# Shaping a minibinder against a Paenibacillus ATPase

A binder at this site had to satisfy two kinds of chemistry at once. Exposed aspartate and glutamate side chains lay among loops containing proline, glycine and aromatic residues, so covering the nonpolar surface also meant accommodating negative charge. The target was an ATPase from Paenibacillus swuensis, possibly a single domain of it.

Target sequence: MPREVVIMRRFQAPRELVFKAWTDPENIGKWWGPTGFTTTTHHRDVRTGGSWRYVMHGPDGVDYDNLIEYVEIASPNRLVYKHGTGAENDPHQFHVTVTFAEVDGQTNLTLRTLFNTAEQRKMVVEQFGAIEGGKQTLNRLAEYLEHNA

The starting minibinder had 94 residues and met the target through its first two helices.

Starting sequence: SLESKIMKEKLRENAKNFIKFLRKFTEKVLSKKLSAEKIEQKIEELKGAFKMKKKNNKARSGPEDEKAAKKYNKIVEKVLKVLIEKLEKKKKLN

Backbone model:
């Protein structure tokens, strides 16, 4: 049973710009999240060992608490973070590795999400739409870069 | 139960908010001069948002609220189909 979701996307932008969109505290909230979602930040410190605590507001009015804890920020090629709800001893926290490979002046991005168990992966994919949400988020990044790069 | 009644009211309110989002999103697309290709992308965005909404409703509701969630998902789906038809017509005119 797989424990990972891997989503790959090519962006028509240099990897330095794509990486900056993911790590610039002034801009990440402008594109972050699936279609129709918005964020309200409680605290954001985008550095290795820092964190981003925020609420994700769904287009239907449902709110989701979120905590991102940055493990590695290696410009311009690699970003690693833990993602969860912010609950104490969060059993649903997962690890995300984003790699930014240069191809002909453009970026091949790989979004690799590792879950604690195959059962958690199945639940998040089937009941929370993790694949659909991940693809929608990367589409919003592409639109952001198209208009702001 | 009281908890089930509260959840069913939340499901109804969430559906109303989502329909408002769908209509606002569609209105914005209809008001702009976009290529047929871009309009198709917007149609796929709406379909994707609904697919995710359905999954999230199931995750949030228990077995006893499943019937209510399905009811509201059907209502939202009917609205979505009408809105997609409008976007398909605009796509053909471009």
């Amino acid at each position: 049973m797989p424990r990972e979701v891997v989503i790959m996307r090519r962006f028509q932008a240099p990897r330095e710009l794509v990486f900056k969109a993911w790590t610039d505290p002034e801009n990440i909230g402008k594109w972050w999240g699936p279609t129709g979602f918005t964020t309200t930040t409680h605290h954001r410190d985008v550095r290795t060992g820092g964190s981003w605590r925020y609420v994700m507001h769904g287009p239907d009015g449902v709110d989701y608490d979120n905590l991102i804890e940055y493990v590695e920020i290696a410009s311009p090629n690699r970003l690693v973070y833990k993602h969860g709800t912010g609950a104490e001893n969060d059993p649903h926290q997962f690890h995300v590795t984003v790699t930014f490979a240069e191809v002909d002046g453009q970026t091949n991005l790989t979004l690799r999400t590792l879950f604690n168990t195959a059962e958690q992966r199945k639940m998040v994919v089937e009941q929370f739409g993790a694949i659909e949400g991940g693809k929608q988020t990367l589409n919003r990044l592409a639109e952001y870069l198209e208009h702001n790069a | 139960s009281l908890e089930s009644k509260i959840m069913k009211e939340k499901l109804r309110e969430n559906a109303k908010n989502f329909i408002k989002f769908l209509r606002k999103f569609t209105e914005k697309v209809l008001s702009k001069k976009l290529s047929a290709e871009k309009i198709e992308q917007k149609i796929e965005e709406l379909k994707g948002a609904f697919k995710m909404k359905k999954k999230n409703n199931k995750a949030r509701s228990g077995p006893e609220d499943e019937k209510a969630a399905k009811k509201y998902n059907k209502i939202v789906e009917k609205v979505l189909k009408v809105l997609i038809e409008k976007l398909e017509k605009k796509k053909k005119l471009n």

All structures and binding effects here were computed, and none was measured. Each design carried one mutation and was compared with the working design, the best up to that point.

## The second helix and the target's helical face

Tyrosine in place of the binder's Glu45 was evaluated for binding, and the prediction was strongly unfavorable. Glu45 had sat near a like charge, the target's Glu143, which tyrosine might have relieved. However, the mutant could not be reliably placed on the target, perhaps because the ring was too bulky.

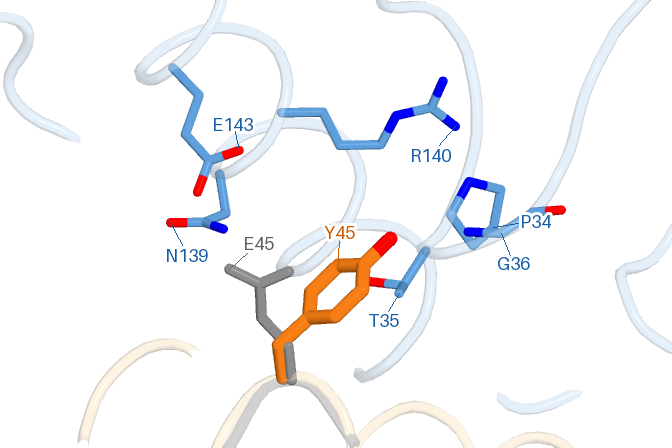
Tyrosine in place of Glu45, laid onto the earlier pose near the target's Thr35 and Glu143, with the old side chain gray, the new one orange and target residues blue. Dashes in these pictures mark polar contacts in a single prediction; the discussion ignores those that don't recur across predictions.

For histidine in place of the binder's Gly48, the predicted verdict was much weaker binding. The glycine backbone had hydrogen-bonded to the target's Gln136, and the mutant had no dependable binding geometry. Such a close approach may have left little room for a side chain.

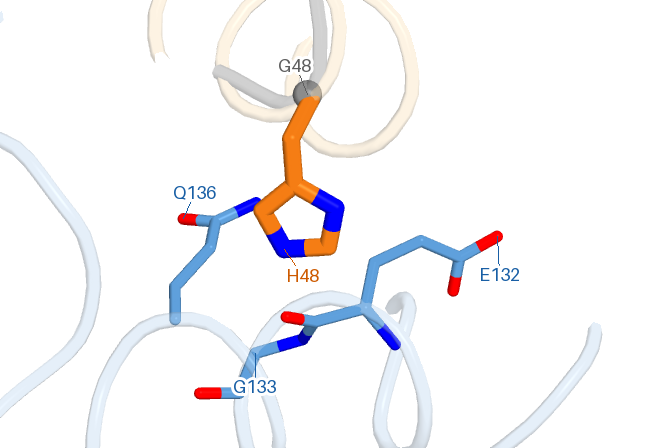
Histidine in place of Gly48, laid onto the earlier pose beside the target's Glu132, Gly133 and Gln136.

## The aromatic patch and the target's Asp60 loop

Phenylalanine in place of the binder's Asn56 gave a probably better binder, by computation. Asparagine had only grazed the target's Tyr64, Gln127 and Phe128, whereas the ring packed against Tyr64 and Phe128. The added nonpolar contact apparently outweighed the loss of packing between the target's Gln127 and the binder's Lys55 and Ala59. This became the working design.

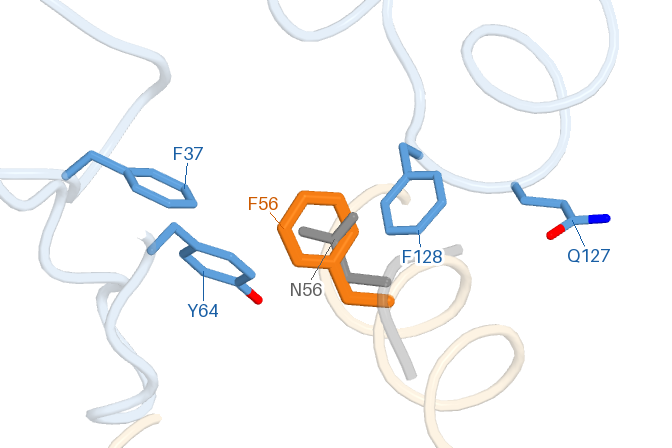
Phenylalanine in place of Asn56, with the target's Phe37, Tyr64, Gln127 and Phe128.

Histidine in place of Asn17, on the binder's first helix, was predicted to be neutral. It still rested against the target's Asp60 but lacked asparagine's hydrogen bond to that residue's backbone, and the binder's Lys51 stopped packing against the target's Glu132. Neither loss seemed costly, and Asn17 stayed.

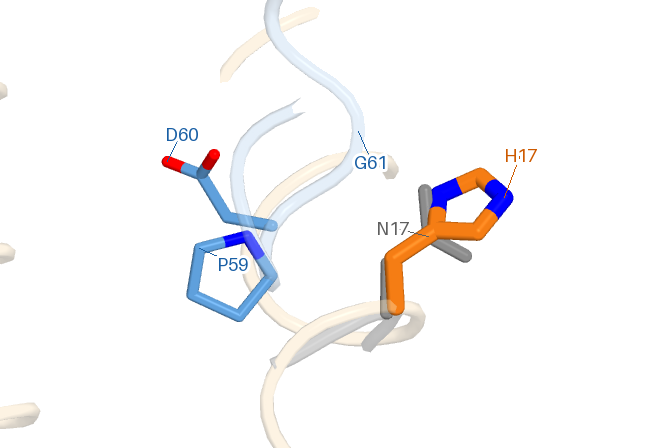
Histidine in place of Asn17, with the target's Pro59, Asp60 and Gly61.

With tyrosine in place of Lys53, on the binder's second helix, modelled binding improved. The ring kept lysine's packing against the target's Asp60 but gave up the salt bridge, and the binder's Arg60 formed one with that aspartate instead. The binder's Asn17 also reached the target's Gly61, while its Asn14 lost contact with the loop. The gain may have come from adding a broad packing surface while keeping the charge paired. Tyr53 joined Phe56 in the working design.

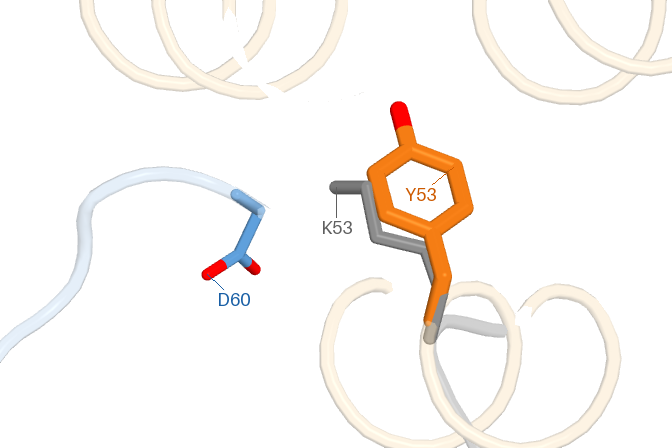
Tyrosine in place of Lys53, with the target's Asp60.

## Contacts with the target's proline-bearing loops

Proline in place of the binder's Phe21 produced what was expected to be a far worse binder. Phenylalanine had lain against the target's Gly36 and Pro59, and no convincing complex emerged without it. Proline both removed the aromatic ring and risked disrupting the first helix, so the cause was ambiguous.

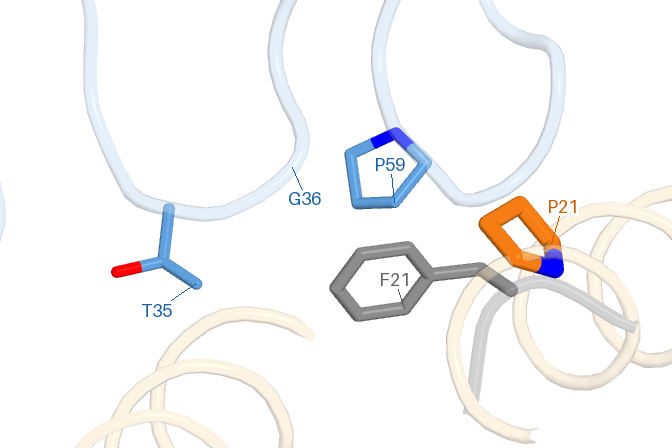
Proline in place of Phe21, laid onto the earlier pose near the target's Thr35, Gly36 and Pro59.

Tyrosine in place of the binder's Met52 drew an unfavorable prediction. Methionine had nestled against the target's Pro34, Glu132, Gly133 and Gln136. Tyrosine kept Pro34 and Gly133 but exchanged the other two for Phe37 and Gly129, and the binder's Asn17 left the target's Gly61. A flexible chain may have fitted this uneven surface better than a rigid ring, and Met52 was retained.

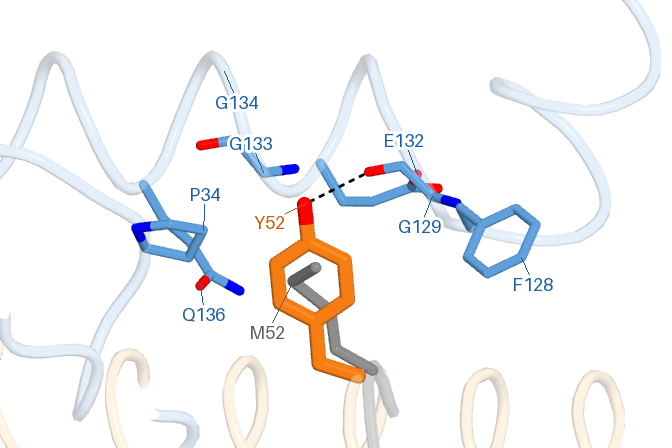
Tyrosine in place of Met52, with the target's Pro34, Gly129, Glu132, Gly133 and Gln136.

The computed verdict on phenylalanine in place of the binder's Tyr53 was steady binding. Both rings packed against the target's Asp60, suggesting that the hydroxyl contributed little. The working design kept tyrosine.

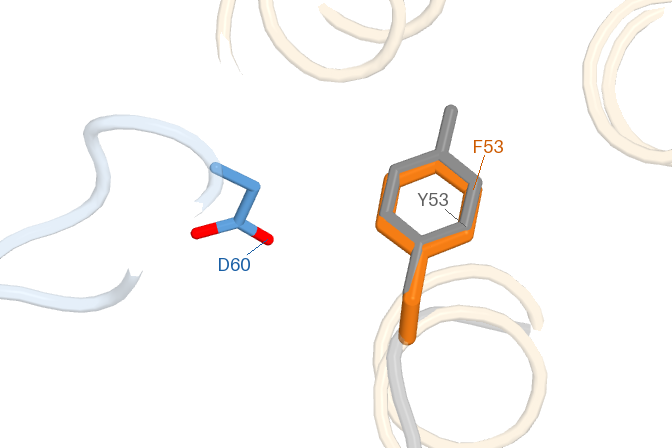
Phenylalanine in place of Tyr53, with the target's Asp60.

Tyrosine in place of the binder's Phe25 was modelled as a probably neutral change and was not adopted. Either ring only brushed the target's Thr35, so an added hydroxyl at this edge of the interface apparently had little to gain or disturb.

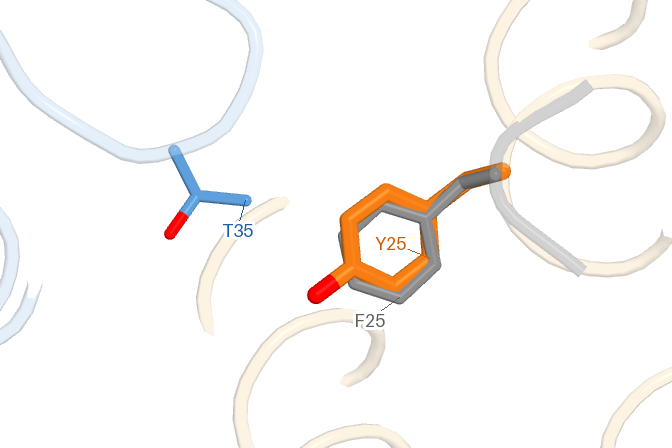
Tyrosine in place of Phe25, with the target's Thr35.

When leucine in place of the binder's Phe21 was evaluated, the predicted effect was strongly unfavorable. As with proline, no reliable binding arrangement was found. Leucine is nonpolar and suits helices, so helix disruption was an unlikely explanation here. Together, the two mutations suggested that the target's Gly36 and Pro59 needed the broad, flat face of a ring.

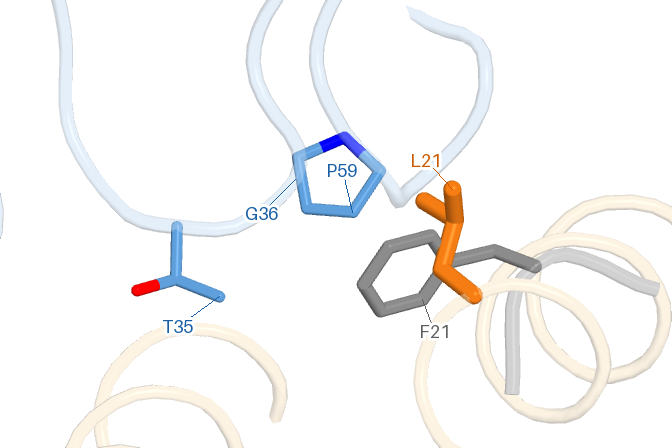
Leucine in place of Phe21, with the target's Thr35, Gly36 and Pro59.

## Along the second helix and across to the first

Tyrosine in place of the binder's Glu45 was tried again, now alongside Phe56 and Tyr53, and predicted binding worsened sharply. Removing the like charge beside the target's Glu143 again left the complex poorly defined, so the gains elsewhere had not made this ring tolerable.

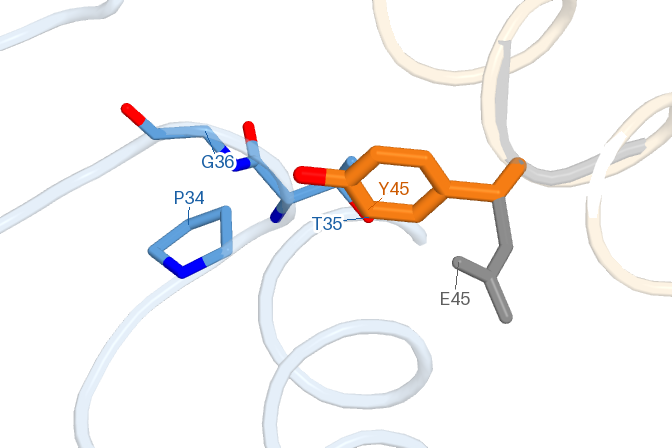
Tyrosine in place of Glu45, laid onto the earlier pose near the target's Pro34, Thr35 and Gly36.

Leucine in place of the binder's Phe56 was expected to make little difference. In the working design, the ring now touched the target's Phe37 and Phe128, and leucine kept only Phe128. The binder's Met52 shifted from the target's Gly133 to Gly129, and the Asn17 contact with the target's Gly61 disappeared. Nonpolar contact with Phe128 seemed to matter more than aromaticity, but Phe56 remained.

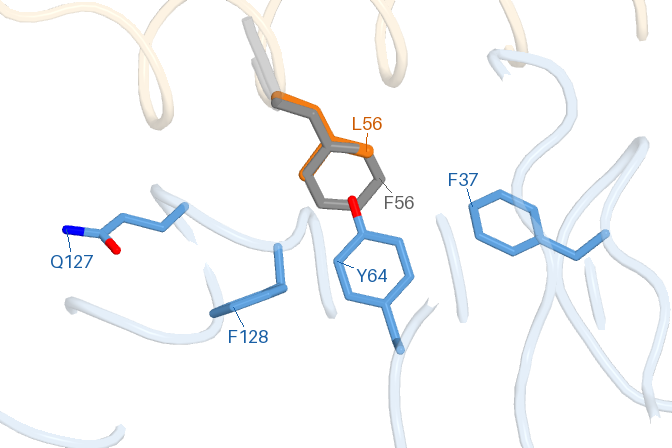
Leucine in place of Phe56, with the target's Phe37, Tyr64, Gln127 and Phe128.

Threonine in place of the binder's Asn17 received a neutral prediction. It touched the target's Asp60 but lost the backbone hydrogen bond and the Gly61 contact, while the binder's Phe21 gained contact with the target's Thr35. Like histidine, it suggested that the hydrogen bond was dispensable. The working design was unchanged.

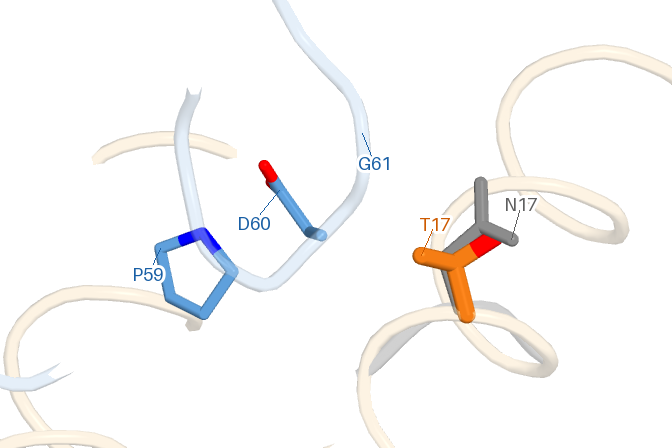
Threonine in place of Asn17, with the target's Pro59, Asp60 and Gly61.

For leucine in place of the binder's Lys42, the modelled verdict was weaker binding. Lysine had formed a salt bridge with the target's Glu143, which leucine scarcely reached. New contact between the binder's Phe21 and the target's Thr35 apparently could not replace that charge pairing, and Lys42 stayed.

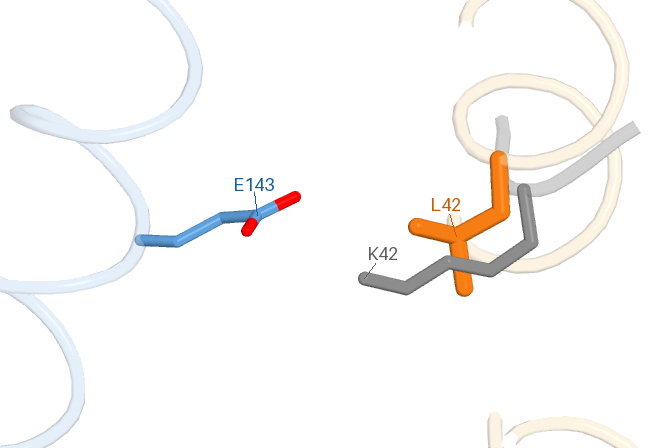
Leucine in place of Lys42, with the target's Glu143.

## The target's Pro59, Asp60 and Glu143

Methionine in place of the binder's Phe18 was probably neutral, according to the prediction, and was not carried forward. It covered the target's Pro59 and Asp60 as the ring had, although the binder's Asn17 slipped off the target's Gly61. A flexible nonpolar chain seemed sufficient here.

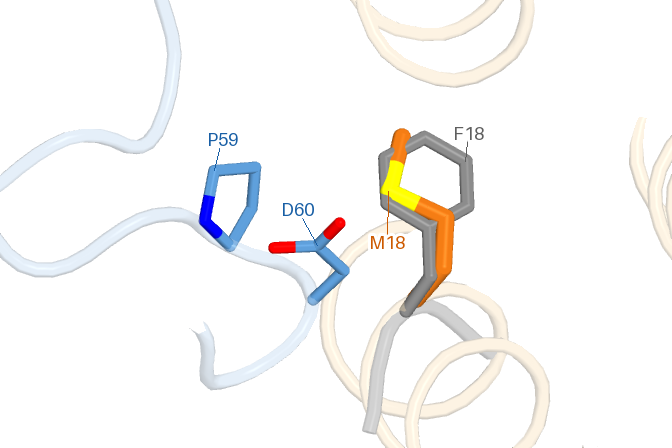
Methionine in place of Phe18, with the target's Pro59 and Asp60.

Lysine in place of the binder's Glu45 was predicted to be unfavorable and was set aside. It turned the like-charge approach to the target's Glu143 into a salt bridge and packed against the target's Thr35. However, the binder's Lys42 lost its own bridge to Glu143, and its Met52 and Asn17 lost the target's Pro34 and Gly61, respectively. The new bridge thus merely replaced an existing one. Both lysine and tyrosine are larger than glutamate and may have unsettled the nearby fit.

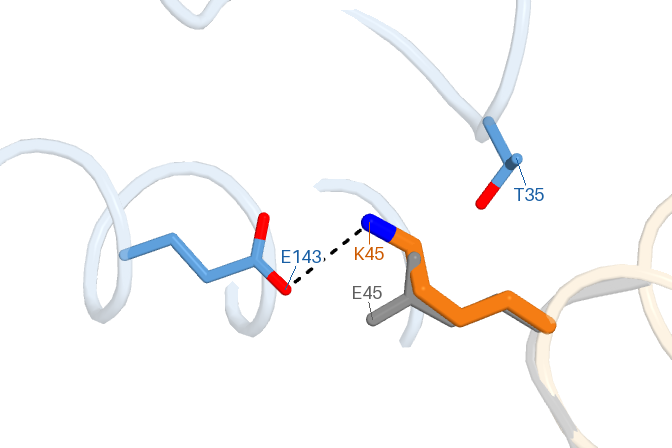
Lysine in place of Glu45, with the target's Thr35 and Glu143.

With arginine in place of the binder's Phe18, computed binding worsened greatly. Arginine kept contact with the target's Pro59 and traded packing against Asp60 for a salt bridge. The binder's Asn14, Phe21 and Phe25 gained contacts, while its Asn17, Ala49 and Ala59 lost some. These shifts did not clearly explain so large a drop. Since methionine was tolerated, partly burying a charge may have been the cost.

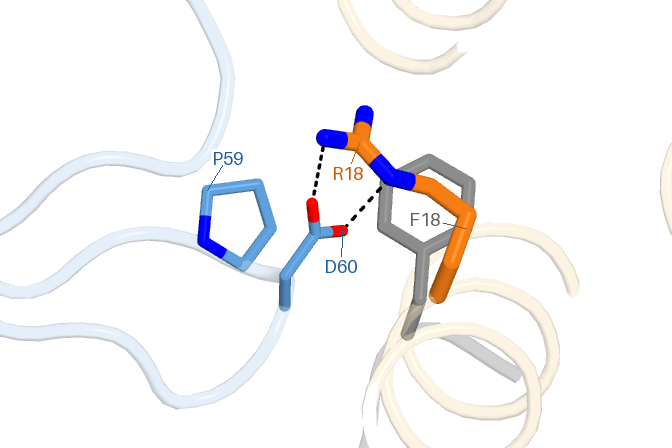
Arginine in place of Phe18, with the target's Pro59 and Asp60.

## What the target wants from a binder

The best design combined phenylalanine in place of Asn56 with tyrosine in place of Lys53. It was predicted to bind far better than the starting design, with a confidently modelled interface.

Final sequence: SLESKIMKEKLRENAKNFIKFLRKFTEKVLSKKLSAEKIEQKIEELKGAFKMYKKFNKARSGPEDEKAAKKYNKIVEKVLKVLIEKLEKKKKLN

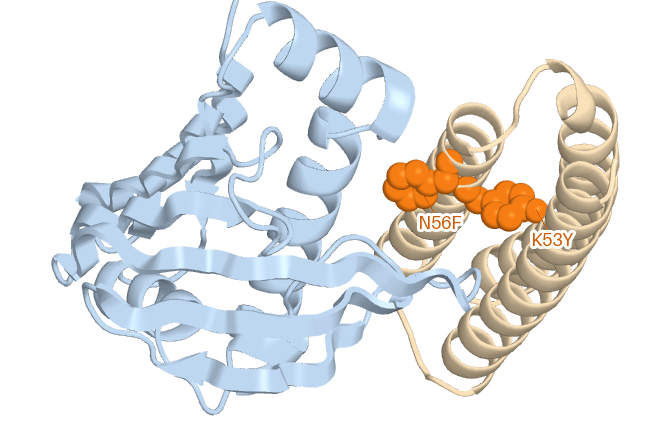
The final complex, with the target pale blue, the binder pale orange and the side chains that differ from the start as orange spheres.

The predictions favored a nonpolar core with charge pairs around it. On the binder's first helix, they favored Phe21 against the target's Gly36 and Pro59, and phenylalanine or methionine at position 18. Positions 17 and 25 tolerated the mutations tried.

On the binder's second helix, the preferences were glycine at 48, methionine at 52, an aromatic ring at 53 against the target's Asp60, and phenylalanine or leucine at 56 against the target's Phe128. The binder's Lys42 was best left paired with the target's Glu143. Its Lys38 and Arg60 bridged to the target's Glu146 and Asp60, though neither was tested by mutation.

The predictions argued against added bulk at binder positions 45 and 48, a rigid ring at 52, and removal of the ring at 21 or the charge at 42. They also disfavored arginine at 18 and lysine at 45, even though each formed a new salt bridge to this acidic surface.